Side-chain swaps in a nanobody against a UPF0102 protein

The target is the UPF0102 protein ENI65_10930, from unclassified Gammaproteobacteria. Its site spans a helix, the loop and strand that follow, and the acidic C-terminal tail.

Target sequence: MDKSEIGQQAEKRACQFLQQKGFMLRQCNYRCKQGEIDLVMQDADVLVFVEVRYRKSEYFGSGAETIDSRKQKKLILSANHYLSTQAKHDHACRFDVVSLSGPLQSCTIDWIPDAFD

Starting nanobody (VHH) sequence: QVQLVESGGGLVQAGGSLRLSCAASRRIFRVYALAWFRQAPGKEREFVAKINAAGTRTTYGDSVKGRFTISRDNAEYLVYLQMDSLKPEDTAVYYCAAGGWPPGGTSPDYVDYWGQGTQVTVSS

Predicted complex (target, then binder):
Amino acid sequence: MDKSEIGQQAEKRACQFLQQKGFMLRQCNYRCKQGEIDLVMQDADVLVFVEVRYRKSEYFGSGAETIDSRKQKKLILSANHYLSTQAKHDHACRFDVVSLSGPLQSCTIDWIPDAFD
Amino acid sequence: QVQLVESGGGLVQAGGSLRLSCAASRRIFRVYALAWFRQAPGKEREFVAKINAAGTRTTYGDSVKGRFTISRDNAEYLVYLQMDSLKPEDTAVYYCAAGGWPPGGTSPDYVDYWGQGTQVTVSS
Repeated sequence: MDKSEIGQQAEKRACQFLQQKGFMLRQCNYRCKQGEIDLVMQDADVLVFVEVRYRKSEYFGSGAETIDSRKQKKLILSANHYLSTQAKHDHACRFDVVSLSGPLQSCTIDWIPDAFD
Repeated sequence: QVQLVESGGGLVQAGGSLRLSCAASRRIFRVYALAWFRQAPGKEREFVAKINAAGTRTTYGDSVKGRFTISRDNAEYLVYLQMDSLKPEDTAVYYCAAGGWPPGGTSPDYVDYWGQGTQVTVSS
């Protein structure tokens, strides 16, 4: 399985996980000139922008990864672009991280809601 | 283009209260965390308070904890700083700021937009 297929599988697992929490999928793999958003989900009337991270090894512990400041800024700018072109309603917005580690079939999922301050 | 506009500064006696307001553009308000910083003459800009975009988490500087409250008005795209039990050392120019911080982060290096500032003077 190549890197693109692994990334798509990780995003599918993250999407399924969030759907089991009651989220609705709005869009996946949103792209604009400022960057990209892995998943755009909705939790009730909150629009949730999701960054999906995958690593095969579990040695670095769950939830320990932080998004560096450049990636965080690109995600915020991409979300701003999404809101200007795709969403017509005033939703509160939130950024979440879903970190998957280990084998994809039995991965550990670490969900970090409100990952940005 | 103006993204953040502060108001509500003024002169107040020690022990008094004041409420600052920050009007933010709609898209800034929805996706950025919003914060207050302050700068006294001859000092570095100091973090005061922030509230994340979702409105679920607030952070306060140690010198203001328990006395100041940050809040959001989503209908009006306003962020407030309620300042109670004011002290002369709270005298400063107060700046509204928009940025994206790691959890618990307070550095001004994460700010993308600054307001013009509003003067708060606390007399003894």

All structures and binding effects described here come from computational prediction, not laboratory measurement. Residues are numbered sequentially along each chain, without an antibody scheme. Every swap is made in the binder and judged against the baseline, the best design so far.

1. How does Asn52→Tyr + Trp101→Tyr compare with the starting design? It is predicted to fall far short. Asn52 in CDR2 and Trp101 in CDR3 both rest against target Asp117, and the Trp101 backbone hydrogen-bonds to target Gln72 and Asp117. The variant has no reliable docked arrangement, and neither swap can be blamed alone.

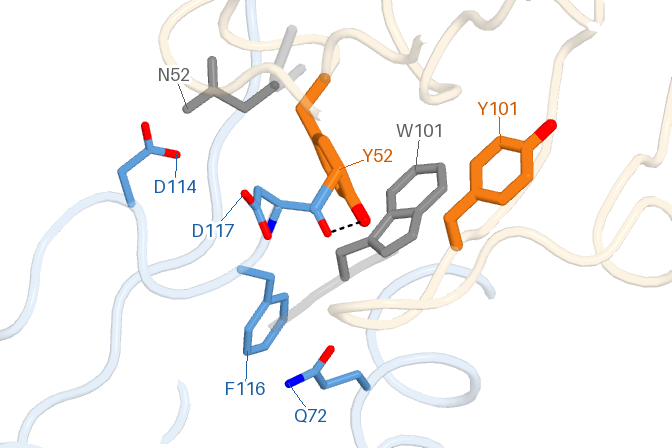
Asn52→Tyr + Trp101→Tyr near target Gln72 and Asp117, with old side chains gray, new ones orange and target residues blue. The close-ups each come from a single predicted structure, whose polar contacts are dashed; the text counts only contacts that most of the models share.

2. Would Asp112→Gly give us a better binder? No, a much worse one is predicted. Asp112 in CDR3 forms a salt bridge with Lys73 on the target helix. Glycine removes the charge and may loosen the loop, either of which could explain why the binder's placement becomes uncertain.

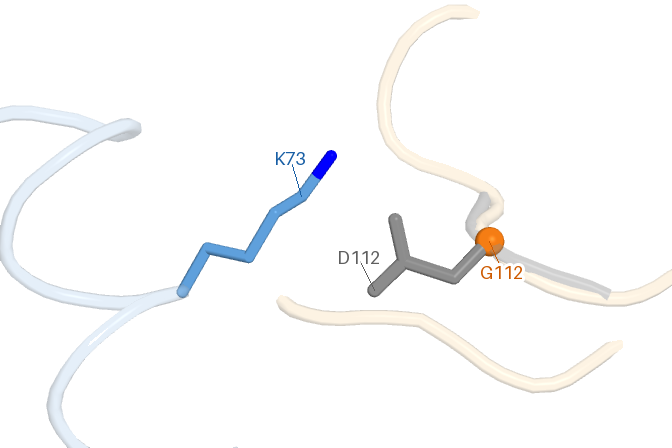
Asp112→Gly, laid onto the earlier pose, beside target Lys73.

3. Is binding stronger or weaker with Val31→Phe? Weaker, by prediction. Val31 in CDR1 touches target Cys93 and Phe95, and the ring additionally reaches Phe49, Ile76, Ala79, Asn80 and Leu83. However, binder Arg27 and Arg30 lose hydrogen bonds to target Asn80 and the His89 backbone, respectively. The bulk may gain hydrophobic contact by displacing its neighbors.

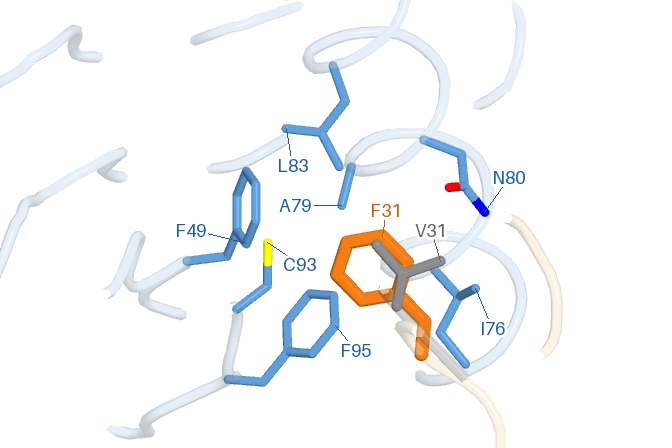
Val31→Phe among target Phe49, Ile76, Leu83, Cys93 and Phe95.

4. What is the impact of Arg30→Asn + Arg57→Tyr? Its predicted effect is strongly negative. Arg30 in CDR1 pairs with target Asp90, Arg57 in CDR2 pairs with target Asp117, and both hydrogen-bond to the target backbone. No convincing complex emerges with the neutral replacements, and their separate costs are unknown.

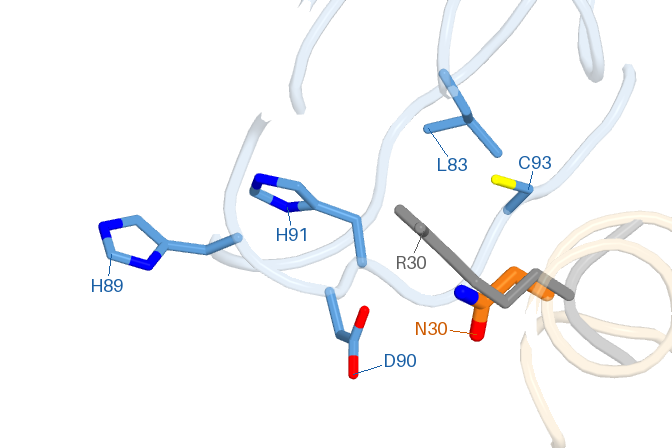
Arg30→Asn beside target Leu83, His89, Asp90 and His91.

5. How does Asp112→Tyr measure up to the baseline? It is expected to do far worse. Tyrosine cannot keep the salt bridge to target Lys73, and the binder finds no dependable position. Since tiny and bulky replacements both fare badly, the negative charge is probably what matters.

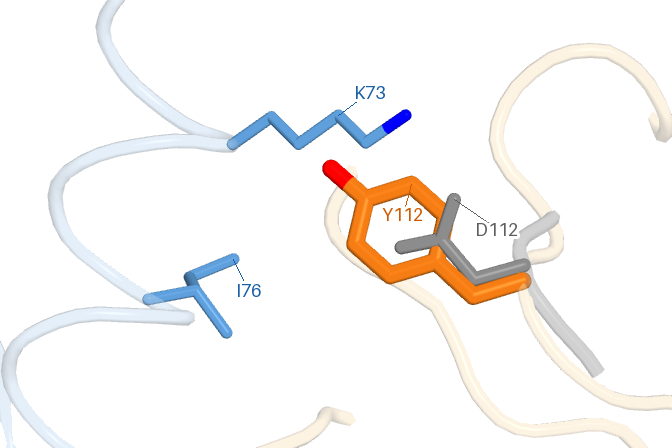
Asp112→Tyr near target Lys73 and Ile76.

6. Would ordering Asn52→His + Arg57→Asp get us a better binder? No, the prediction is a far poorer one. Both original residues meet target Asp117. The new contacts cannot be assigned, but an aspartate facing target Asp114 and Asp117 would plausibly be repelled, whatever the histidine contributes.

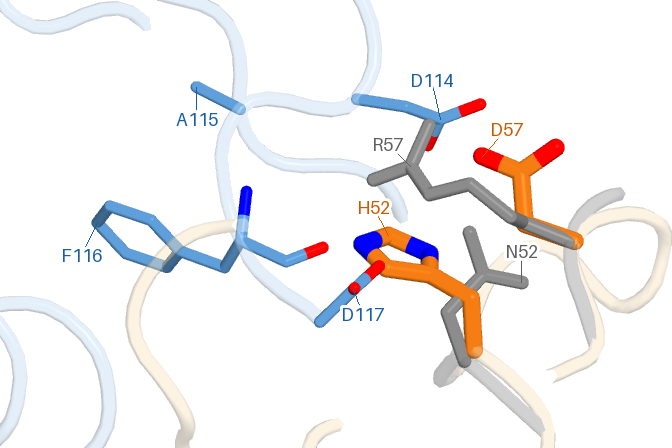
Asn52→His + Arg57→Asp, laid onto the earlier pose, by target Asp114 through Asp117.

7. Which word fits binding with Arg26→Lys + Arg57→Lys, stronger or weaker? Neither: it is computed to be about equal, so the baseline stays. In CDR1, Lys26 only grazes target Asp90, where arginine makes a salt bridge. Lys57 loses a hydrogen bond to the target Phe116 backbone but keeps the bridge to Asp117, suggesting that either cation can serve here.

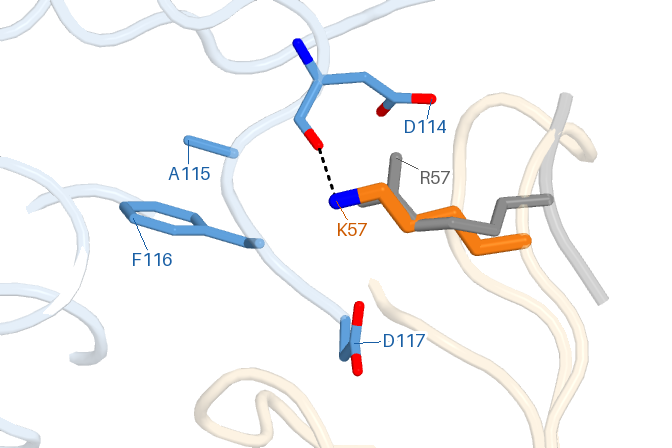
Arg57→Lys alongside target Asp114, Phe116 and Asp117.

8. How would you describe the effect of Trp101→Gln? Sharply negative, according to the prediction. Tryptophan's hydrogen bonds to target Gln72 and Asp117 use backbone atoms, which glutamine also has, yet the variant cannot be placed reliably. The ring may help hold CDR3 in the shape those bonds require.

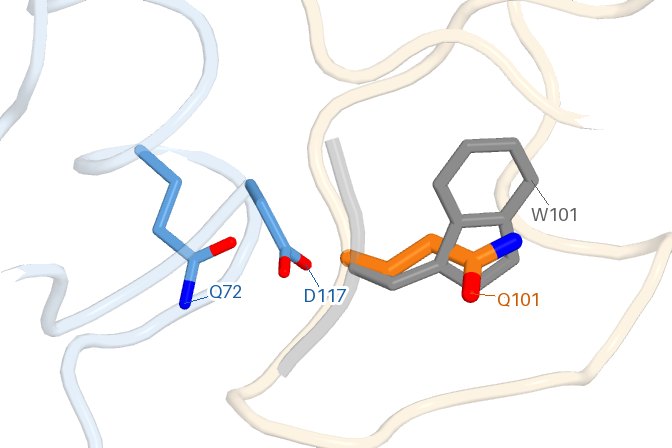
Trp101→Gln with target Gln72 and Asp117.

9. How does Lys50→Arg + Asn52→Gln fare against the baseline? It is predicted to underperform. In CDR2, Arg50 preserves lysine's salt bridge to target Asp117, while Gln52 trades contact with that residue for a hydrogen bond to the target Phe116 backbone. These contacts do not explain the decline.

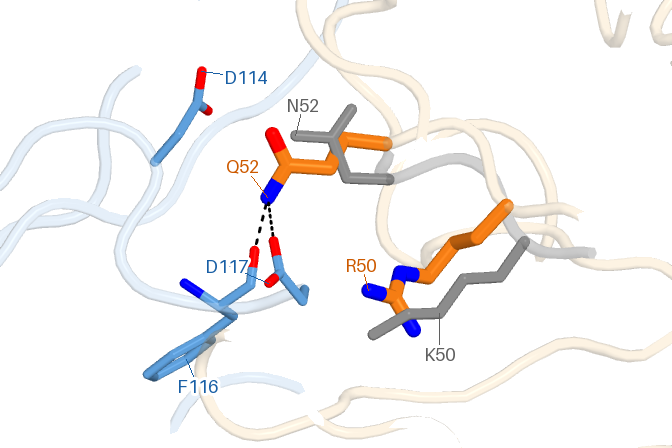
Lys50→Arg + Asn52→Gln near target Phe116 and Asp117.

10. Would Trp101→Phe make a better binder? No, an equivalent one is expected, and the swap is not kept. Phenylalanine retains the backbone hydrogen bonds to target Gln72 and Asp117, though it no longer leans on Asp117 and binder Arg27 loses some helix contacts. Set beside glutamine, this suggests that a smaller nonpolar ring can still support the loop.

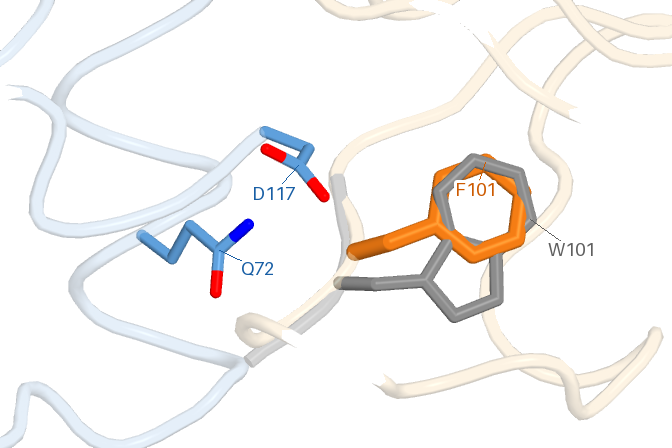
Trp101→Phe with target Gln72 and Asp117.

11. Does Lys50→His + Asn52→Lys strengthen or weaken binding? It greatly weakens predicted binding. Histidine, usually neutral, is unlikely to replace the Lys50 salt bridge to target Asp117, and a lysine at 52 apparently cannot compensate. With no trustworthy complex to inspect, either swap could be responsible.

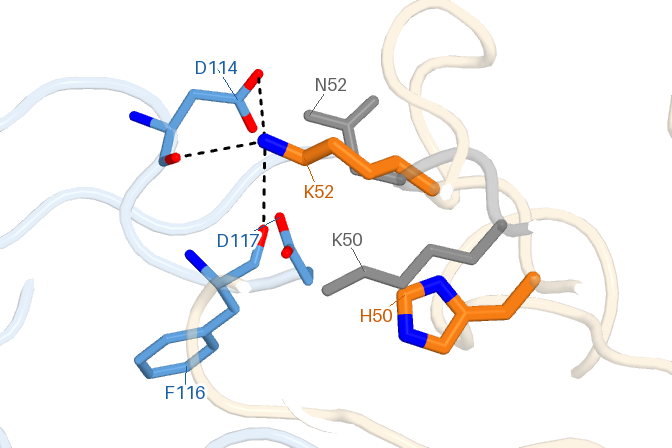
Lys50→His + Asn52→Lys near target Asp114, Phe116 and Asp117.

12. What does Arg30→Lys + Gly104→Thr do to binding? The computed effect is negligible, and the baseline stands. Lys30 gives up the salt bridge to target Asp90, stays against Leu83 and reaches Cys93. In CDR3, Thr104 loses glycine's backbone hydrogen bond to target Asp117. Both lost interactions seem dispensable, or are offset by new packing, including binder Val31 against target Ala79.

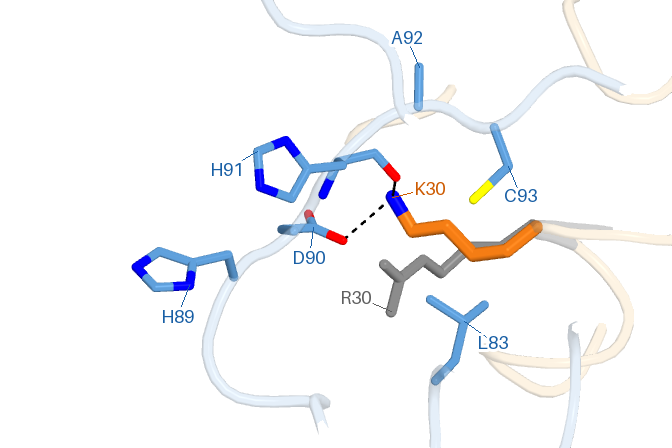
Arg30→Lys among target Leu83, Asp90, His91 and Cys93.

13. How does Gly100→Gln compare with the baseline? It is predicted to do worse. This CDR3 glycine hydrogen-bonds through its backbone to target Gln72, whereas glutamine lies against Gln72, Lys73 and Ile76. Binder Arg27 and Arg30 also lose hydrogen bonds, so the long side chain may nudge the binder out of position.

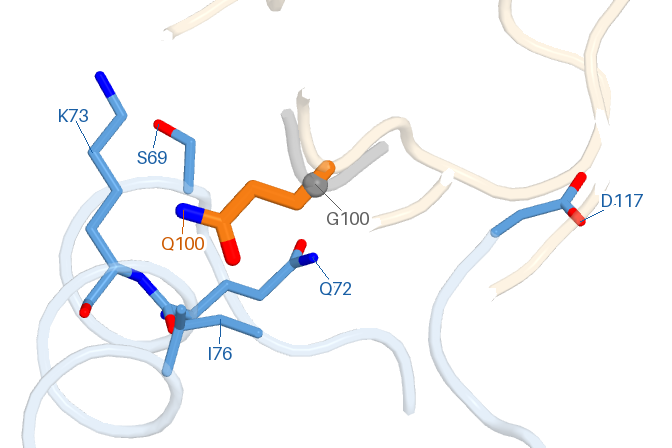
Gly100→Gln beside target Gln72, Lys73 and Ile76.

14. Would we get a better binder from Ala33→Trp + Gly100→Phe? No, a far worse one is expected. Ala33 in CDR1 just brushes target Asp117, and Gly100 sits against the target helix at Gln72. Large rings may overcrowd these spots, although the variant's docking is too uncertain to show it.

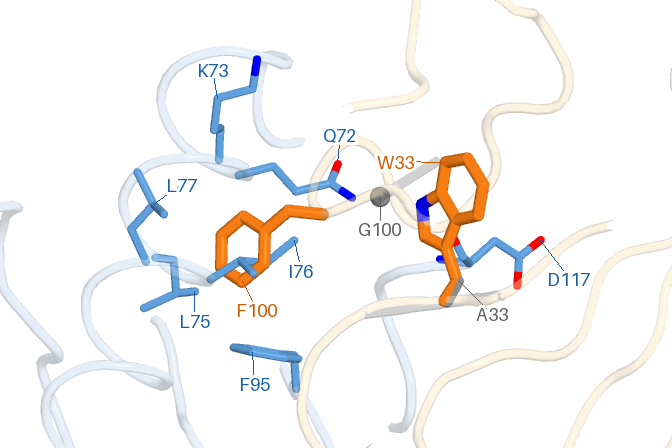
Ala33→Trp + Gly100→Phe, laid onto the earlier pose, near target Gln72, Ile76, Phe95 and Asp117.

15. Is binding stronger or weaker with Arg30→Met + Gly100→Ser? Stronger, by prediction, and both swaps enter the baseline. Met30 exchanges arginine's salt bridge and hydrogen bonds for broader packing across target Leu83 and Asp90 through Cys93. Ser100 rests on target Gln72 without the former backbone bond. Binder Arg26 gains hydrogen bonds to the target backbone at Leu83, Ala87 and Lys88, while binder Arg27 and Val31 lose some contacts. CDR1 may be settling into a better fit, but neither swap earns the credit alone.

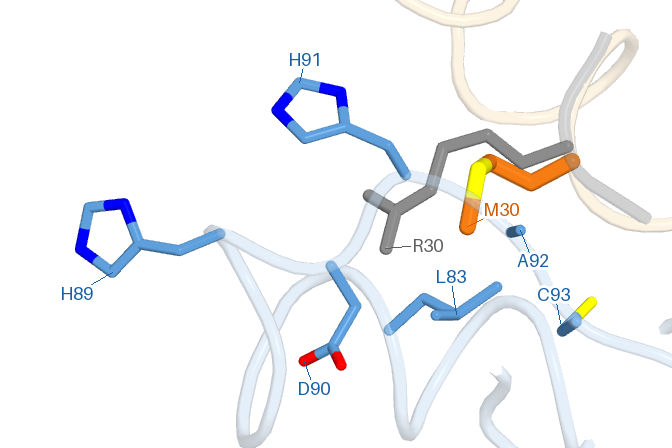
Arg30→Met among target Leu83, Asp90, His91, Ala92 and Cys93.

16. What impact does Ala53→Leu have? A positive one is predicted, and the swap is kept. Ala53 in CDR2 scarcely reaches target Cys93, whereas leucine nestles against both Cys93 and Phe95. Covering this nonpolar patch of strand probably outweighs the lost contact between binder Pro103 and target Phe116.

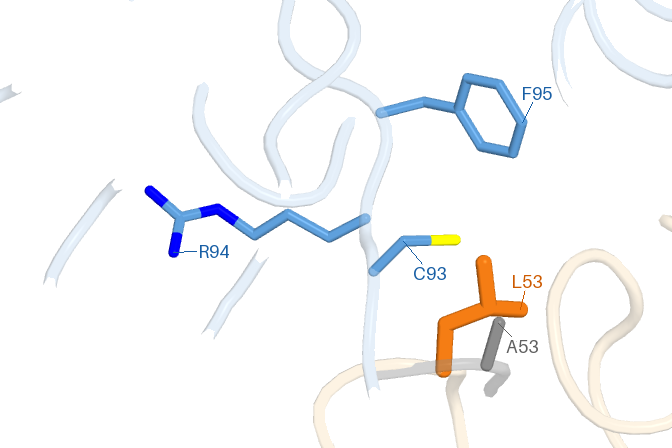
Ala53→Leu beside target Cys93, Arg94 and Phe95.

The best design overall carries Arg30→Met + Ala53→Leu + Gly100→Ser. It is predicted to bind far better than the start, with moderate confidence in the modelled interface.

Final sequence: QVQLVESGGGLVQAGGSLRLSCAASRRIFMVYALAWFRQAPGKEREFVAKINLAGTRTTYGDSVKGRFTISRDNAEYLVYLQMDSLKPEDTAVYYCAAGSWPPGGTSPDYVDYWGQGTQVTVSS

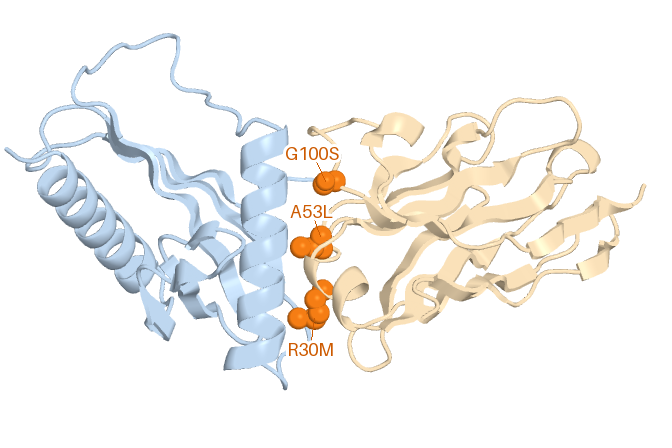
The final complex, with the target pale blue, the binder pale orange and the changed side chains as orange spheres.

What, then, does this target want? The predictions favor complementary charges at the tail and helix: cations at binder positions 50 and 57 for target Asp117, and binder Asp112 for target Lys73. Around target Leu83, Cys93 and Phe95, they favor nonpolar side chains of moderate size, namely binder Met30, Val31 and Leu53, with Arg26 bonding to the backbone of the nearby target loop. In CDR3, they favor a small residue at 100 and tryptophan or phenylalanine at 101.

They discourage removing the charge at 112, adding bulk at 31 or 100 and, more tentatively, pointing an acid at the tail. Binder Asn52 is safest left alone, although it is only ever changed alongside another residue. Extra contact seems to help only when the rest of the interface can accommodate it.